User: The target is a nuclear transport factor 2 family protein from Actinomycetes.

Target sequence: MTAVATEADARVQESVRRFVAYCETGATEGLFAPDVFADITLPHWRIHVQGAEALISAKNGMHPPGGRTRVEKVLAGPTGYTLKVEERWEDGGQQWYCREAFLVDLDDEGRVTELSVYCTGDWDEALVARHGEAVSLLRP

Starting binder: RSLRELLFGSNEELRERLKGKTPEEIAELFREADPEFTSARGRKIVFAHLAAVGFSEEEAKEIVDYLQ

Every structure and binding outcome here is computed rather than measured.

True or false: mutating the binder with K44W and H49F strengthens predicted binding.

Reply: False; predicted binding gets far weaker. Both sit in the binder's fourth helix. K44 lies against the target's M62 and forms a salt bridge with its D122, while H49 hydrogen-bonds to target W45 and touches I47. Tryptophan cannot form that bridge, which may matter, but the variant has no reliable placement to inspect. The starting design remains the incumbent.

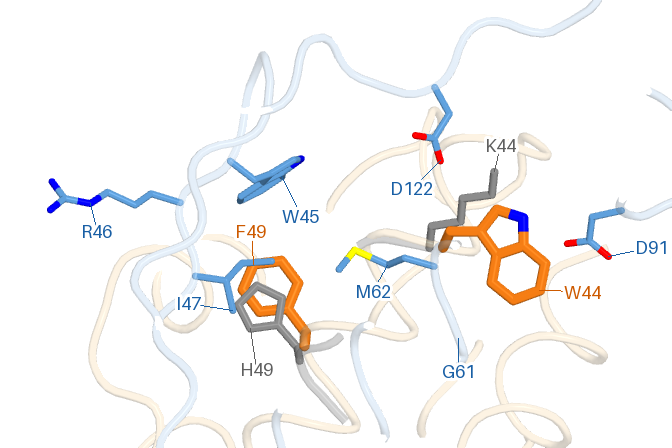
K44W and H49F near target W45, I47, M62 and D122, with old side chains gray, new ones orange and target residues blue. Throughout, dashed lines are the polar contacts of just the one model drawn; the text counts only contacts that most of the models share.

User: Tell me plainly whether R41Q, A48R and A51S together help or harm.

Reply: They harm predicted binding badly, leaving no dependable model of the complex. In the incumbent's fourth helix, R41 hydrogen-bonds to the backbone of target D122, A48 rests on target M62, and A51 on target S57 and A58. Arginine may be too big for an alanine's space, though the three effects cannot be separated.

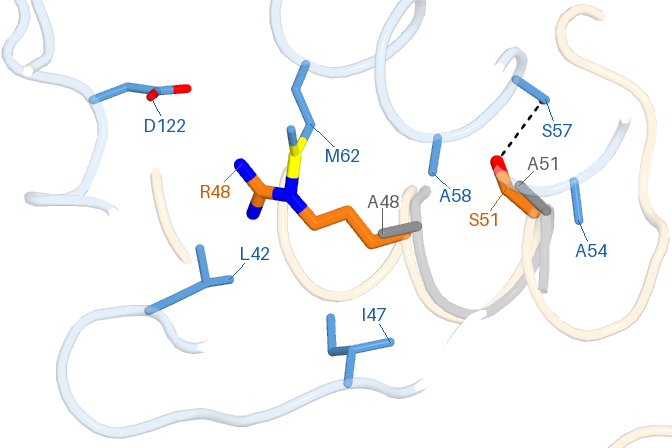
A48R and A51S beside target S57, A58 and M62.

User: Judge the R41P, K44R, F47H variant: does predicted binding drop?

Reply: No, it climbs, and this becomes the incumbent. P41 trades arginine's hydrogen bond for packing against target W96. R44 keeps lysine's contacts and adds target W96 and a salt bridge to D91; its broad charged tip suits two neighboring carboxylates. H47 still lies on target G61 but, unlike phenylalanine, also hydrogen-bonds to the side chain and backbone of target S57. These gains plausibly outweigh the loss of binder H49's hydrogen bond to target W45.

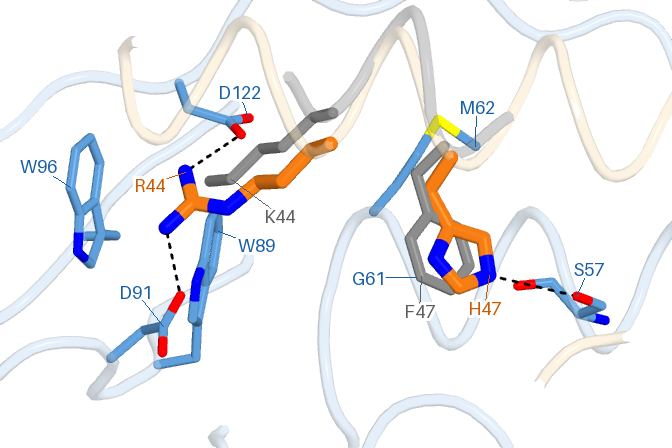
K44R and F47H with target S57, G61, D91, W96 and D122.

User: True or false: adding R44Y and E57L improves the prediction.

Reply: False; modelled binding weakens, so neither is kept. Y44 still packs on target M62 and W96 and hydrogen-bonds to D91, but both salt bridges vanish. In the fifth helix, L57 replaces glutamate's packing on target S57 with a backbone hydrogen bond and touches target N60. Binder H47 also loses its bonds to that serine. The missing charge is a likely cost, though not an isolated one.

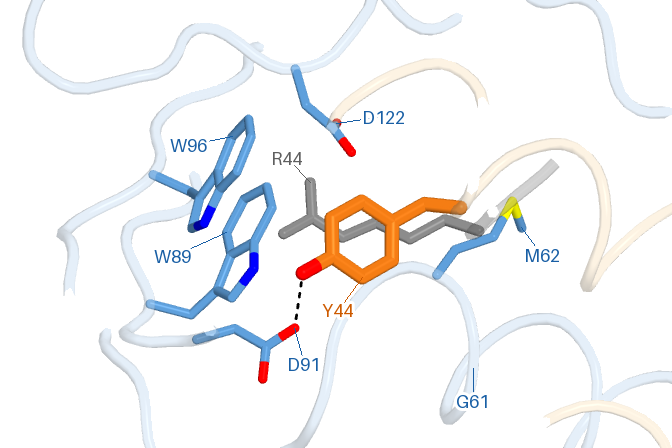
R44Y among target M62, D91, W96 and D122.

User: Do F37L, I45V and E57R help or harm?

Reply: They harm predicted binding severely, and no convincing complex emerges. The binder's loop residue F37 and helical I45 both pack on target W45, with I45 also reaching L42. Shrinking both may leave the tryptophan poorly covered, but the charge reversal at binder position 57, beside target S57, could also contribute.

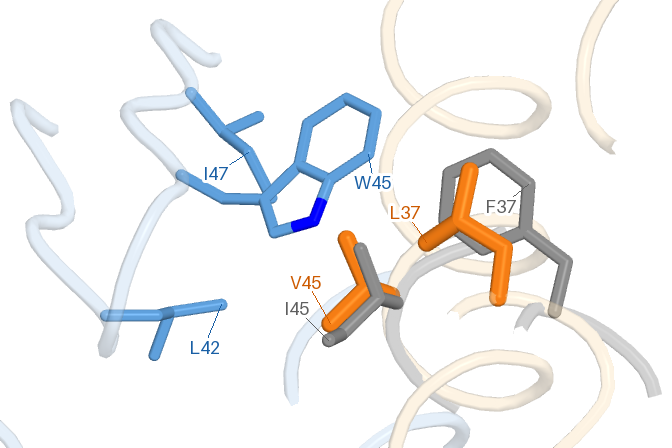
I45V and F37L around target L42, W45 and I47.

User: Judge A48E with H49F: is binding expected to drop?

Reply: Yes, steeply, and the binder's placement becomes uncertain. In the incumbent, A48 meets target M62 and H49 meets target I47. Both substitutions tried at 48 put a larger, charged group against methionine, which suggests crowding. However, H49F has also now appeared in two steep drops, so blame remains open.

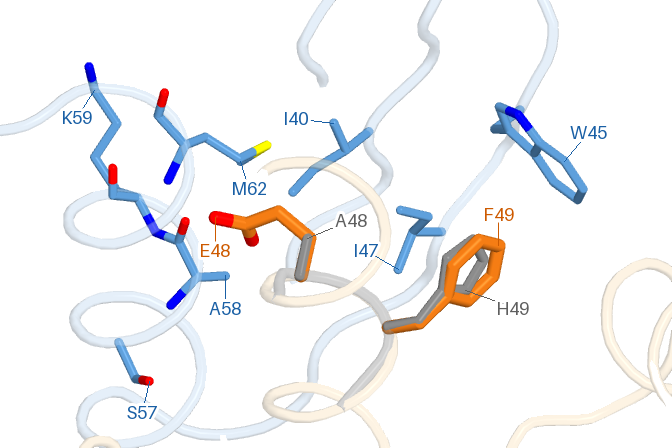
A48E and H49F overlaid on the incumbent's pose, near target W45, I47 and M62.

User: True or false: D34S, I45V and E57Y strengthen modelled binding.

Reply: True, predicted binding improves, and all three join the incumbent. Y57 keeps contact with target S57, adds a backbone hydrogen bond to it and packs on N60. V45 holds target W45 but loses L42 in this model. In the loop, S34 gives up aspartate's faint contact with that tryptophan, while the unchanged binder E36 now packs against it and hydrogen-bonds to it. No single mutation can claim the gain, but valine at 45 is evidently tolerable here.

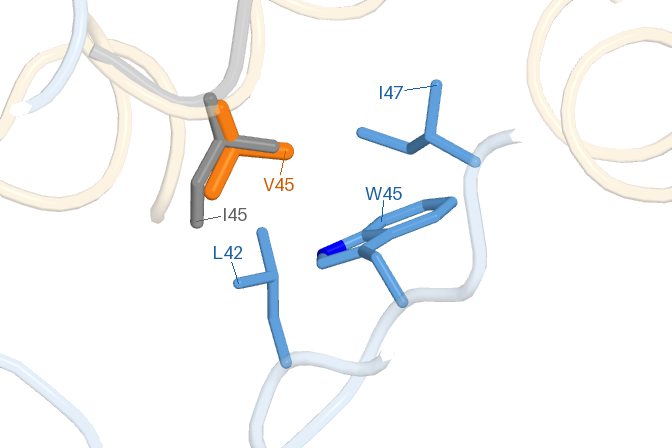
I45V beside target L42, W45 and I47.

User: Plainly, do E36Q and F55D help or harm?

Reply: They do great harm to predicted binding. Q36 only grazes target W45, losing glutamate's packing and hydrogen bond; a carboxylate may accept the indole's hydrogen better than an amide does. Binder position 55, in another loop, scarcely meets target S57 before or after, so contacts reveal little about its role. Replacing phenylalanine with a charge might unsettle the binder itself.

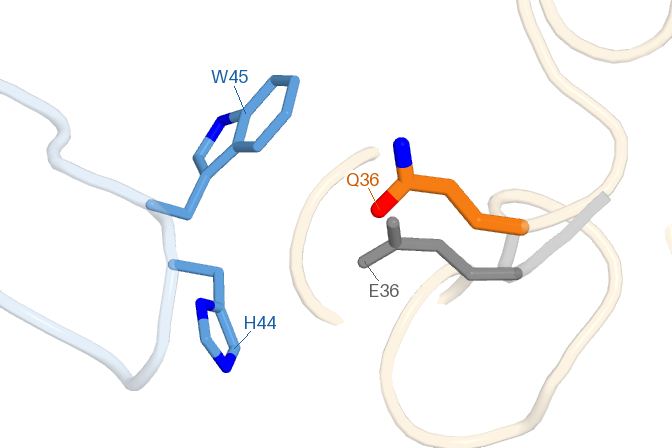
E36Q next to target H44 and W45.

User: Judge the R4Y, F37M, H49Q variant: does predicted binding fall?

Reply: Yes, it falls. Y4, in the first helix, packs on target W45 where arginine only brushed it, M37 retains contact there, and binder A48 gains target A58. But Q49 nearly lets go of target I47, binder E36 loses its hold on W45, and binder N11 loses a hydrogen bond to the backbone of target H48. The new packing apparently cannot repay those losses.

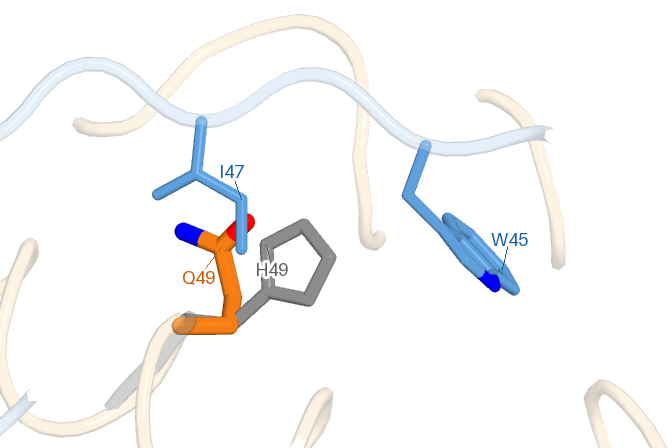
H49Q near target W45 and I47.

User: True or false: R44Y, H47F and Y57F raise predicted affinity.

Reply: False; it is predicted to be far lower, with no trustworthy arrangement of the pair. The incumbent's R44 bridges target D91 and D122 and hydrogen-bonds to the backbone of M62, while H47 and Y57 both bond to target S57. Removing the charge at 44 and the polar ring at 47 probably weakens two anchors at once.

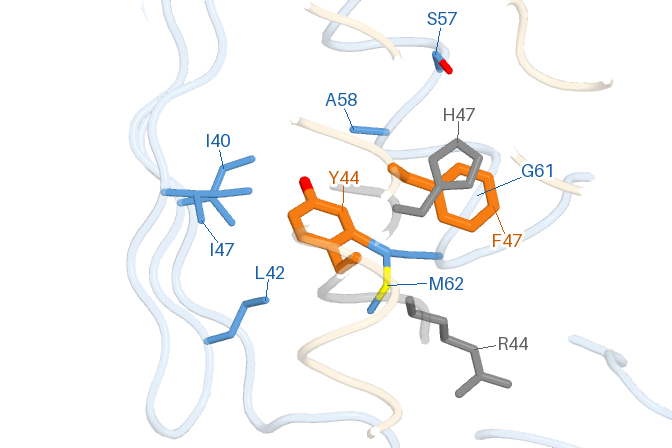
R44Y and H47F near target S57, G61 and M62.

User: Tell me whether R4W, H47Q and A51I help or harm.

Reply: They harm it greatly in the prediction, which no longer settles on a binding position. R4 hardly engages target W45 to begin with. Glutamine can hydrogen-bond but lacks the flat ring H47 lays on target G61, and isoleucine may crowd target S57 and A58, where A51 fits. Any of the three could be responsible.

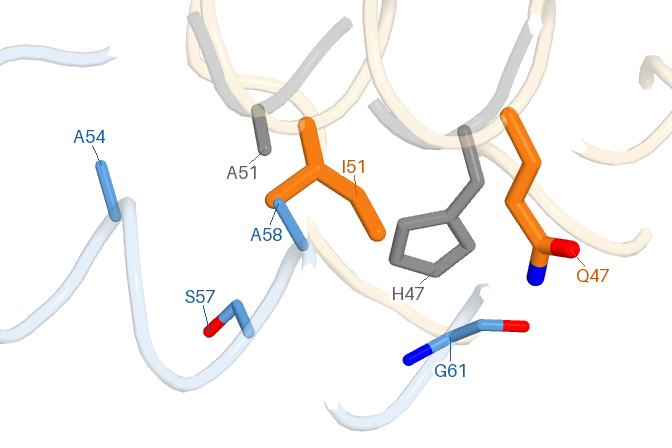
A51I and H47Q facing target A54, S57, A58 and G61.

User: Judge F37Y with H47D: does modelled binding drop?

Reply: Yes, sharply, and the modelled complex is too uncertain to read. Y37 adds a hydroxyl to a ring that packs on target W45. D47 puts a short, charged group where histidine covers target G61 and bonds to S57. Histidine's mix of shape and polarity may be hard to replace, though the hydroxyl could hurt too.

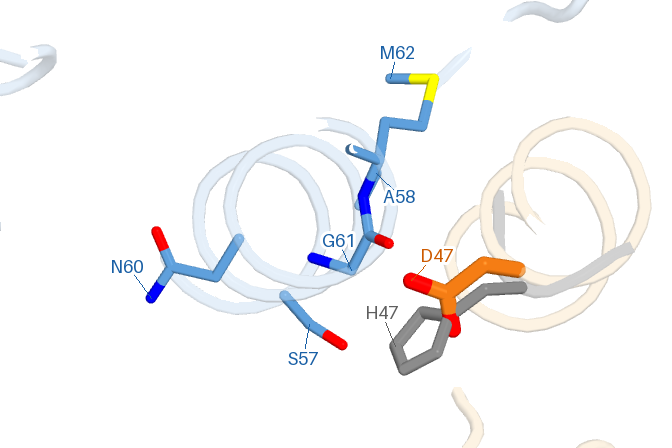
H47D superimposed on the incumbent's pose, beside target S57, N60 and G61.

User: True or false: R4H, E36L and Y57F strengthen predicted binding.

Reply: False; predicted binding gets weaker. H4 is as marginal to target W45 as arginine, and L36 loses glutamate's contacts with it. F57 still packs on target S57 and N60 but loses the backbone hydrogen bond, presumably through a shift, since that bond does not use tyrosine's hydroxyl. Binder R44 gains target W89, apparently too little to offset the lost bonds.

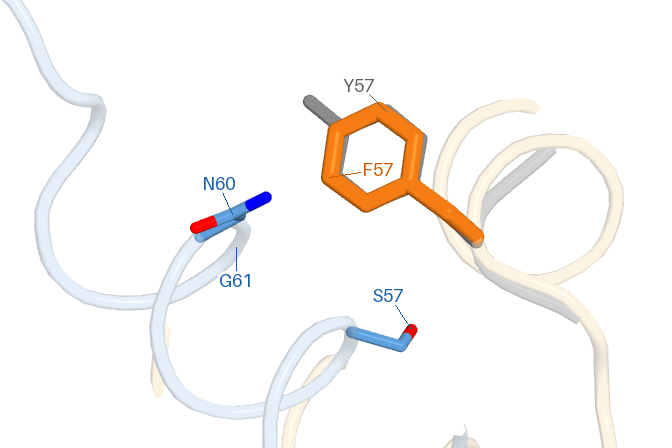
Y57F alongside target S57, N60 and G61.

User: Do E36I, R44W and H47S help or harm?

Reply: They harm predicted binding heavily, and no credible complex forms. Isoleucine cannot accept E36's hydrogen bond from target W45, tryptophan cannot make R44's salt bridges to target D91 and D122, and serine is probably too short to reproduce H47's contacts with target S57 and G61. The individual costs are unknown.

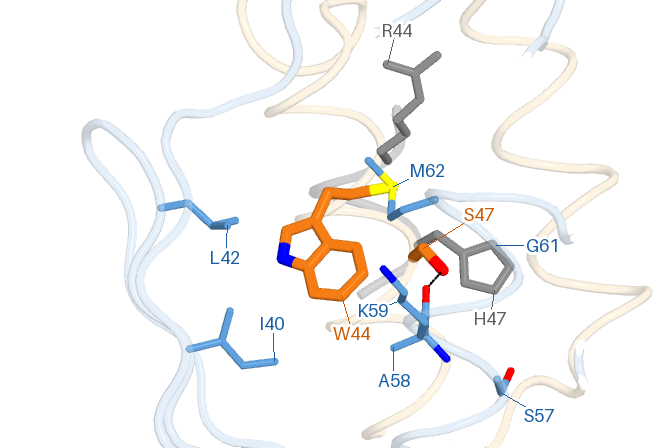
R44W and H47S near target S57, G61 and M62.

User: Judge the H49F, F55Y variant: does expected binding drop?

Reply: No, it climbs, and the variant takes over as incumbent. Where H49 packs only on target I47, F49 packs on both I47 and W45, a nonpolar patch suited to phenylalanine. Y55 merely skims target S57, as F55 does. The contacts point toward position 49 without isolating it. They also suggest that the earlier drops involving H49F owe more to its partners, K44W and A48E, or to the different background.

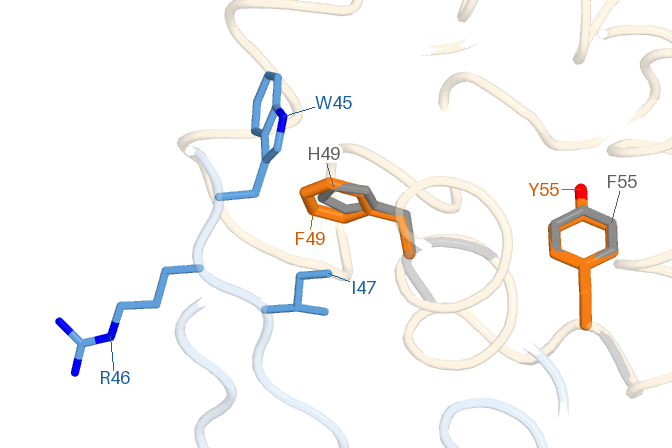
H49F and F55Y, with target W45, R46 and I47.

User: True or false: E13A and Y66R strengthen predicted binding.

Reply: False; predicted binding is essentially unchanged. Positions 13 and 66, in the binder's second and fifth helices, make no lasting target contact before or after. Binder V45's contact with target L42, present again in the incumbent, disappears with little apparent cost. The incumbent stays.

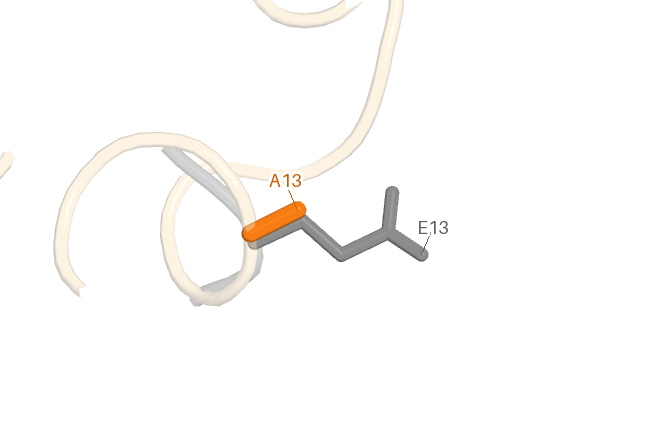
E13A, with no target residue near enough to draw.

User: Which design is best overall, and what does this target want?

Reply: The best carries D34S, R41P, K44R, I45V, F47H, H49F, F55Y and E57Y. It is predicted to bind far better than the starting design, with a confidently modelled interface.

Final binder: RSLRELLFGSNEELRERLKGKTPEEIAELFREASPEFTSAPGRRVVHAFLAAVGYSYEEAKEIVDYLQ

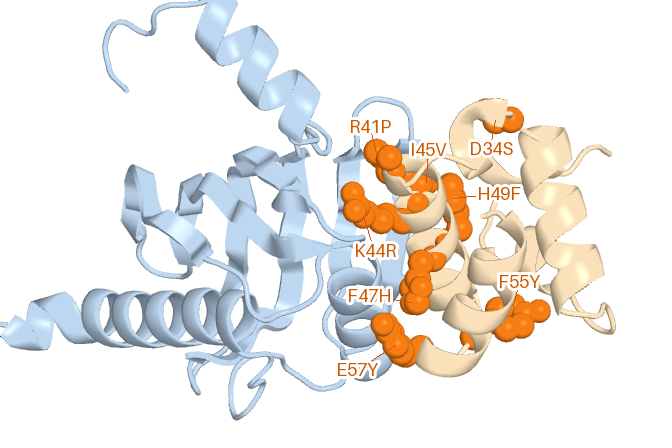
The final complex, with the target pale blue, the binder pale orange and side chains that differ from the start as orange spheres.

The predictions favor a nonpolar cluster around target W45, made of binder L7, F8, F37, V45 and F49, with E36 supplying a hydrogen bond. V45 also reaches target L42, F49 covers target I47, and N11 bonds to the backbone of target H48.

They favor arginine at binder position 44, pairing with target D91 and D122 while lying on M62 and W96, with compact A40 and P41 also against W96. Along the target's helix, they favor histidine at 47 for S57 and G61, alanines at 48 and 51 for M62, S57 and A58, and tyrosine at 57 for S57 and N60.

Since every variant combines mutations, the cautions are inferences. The predictions argue against aromatics at 44, larger or charged residues at 48 and 51, aspartate at 55, and giving up E36, F37 or H47.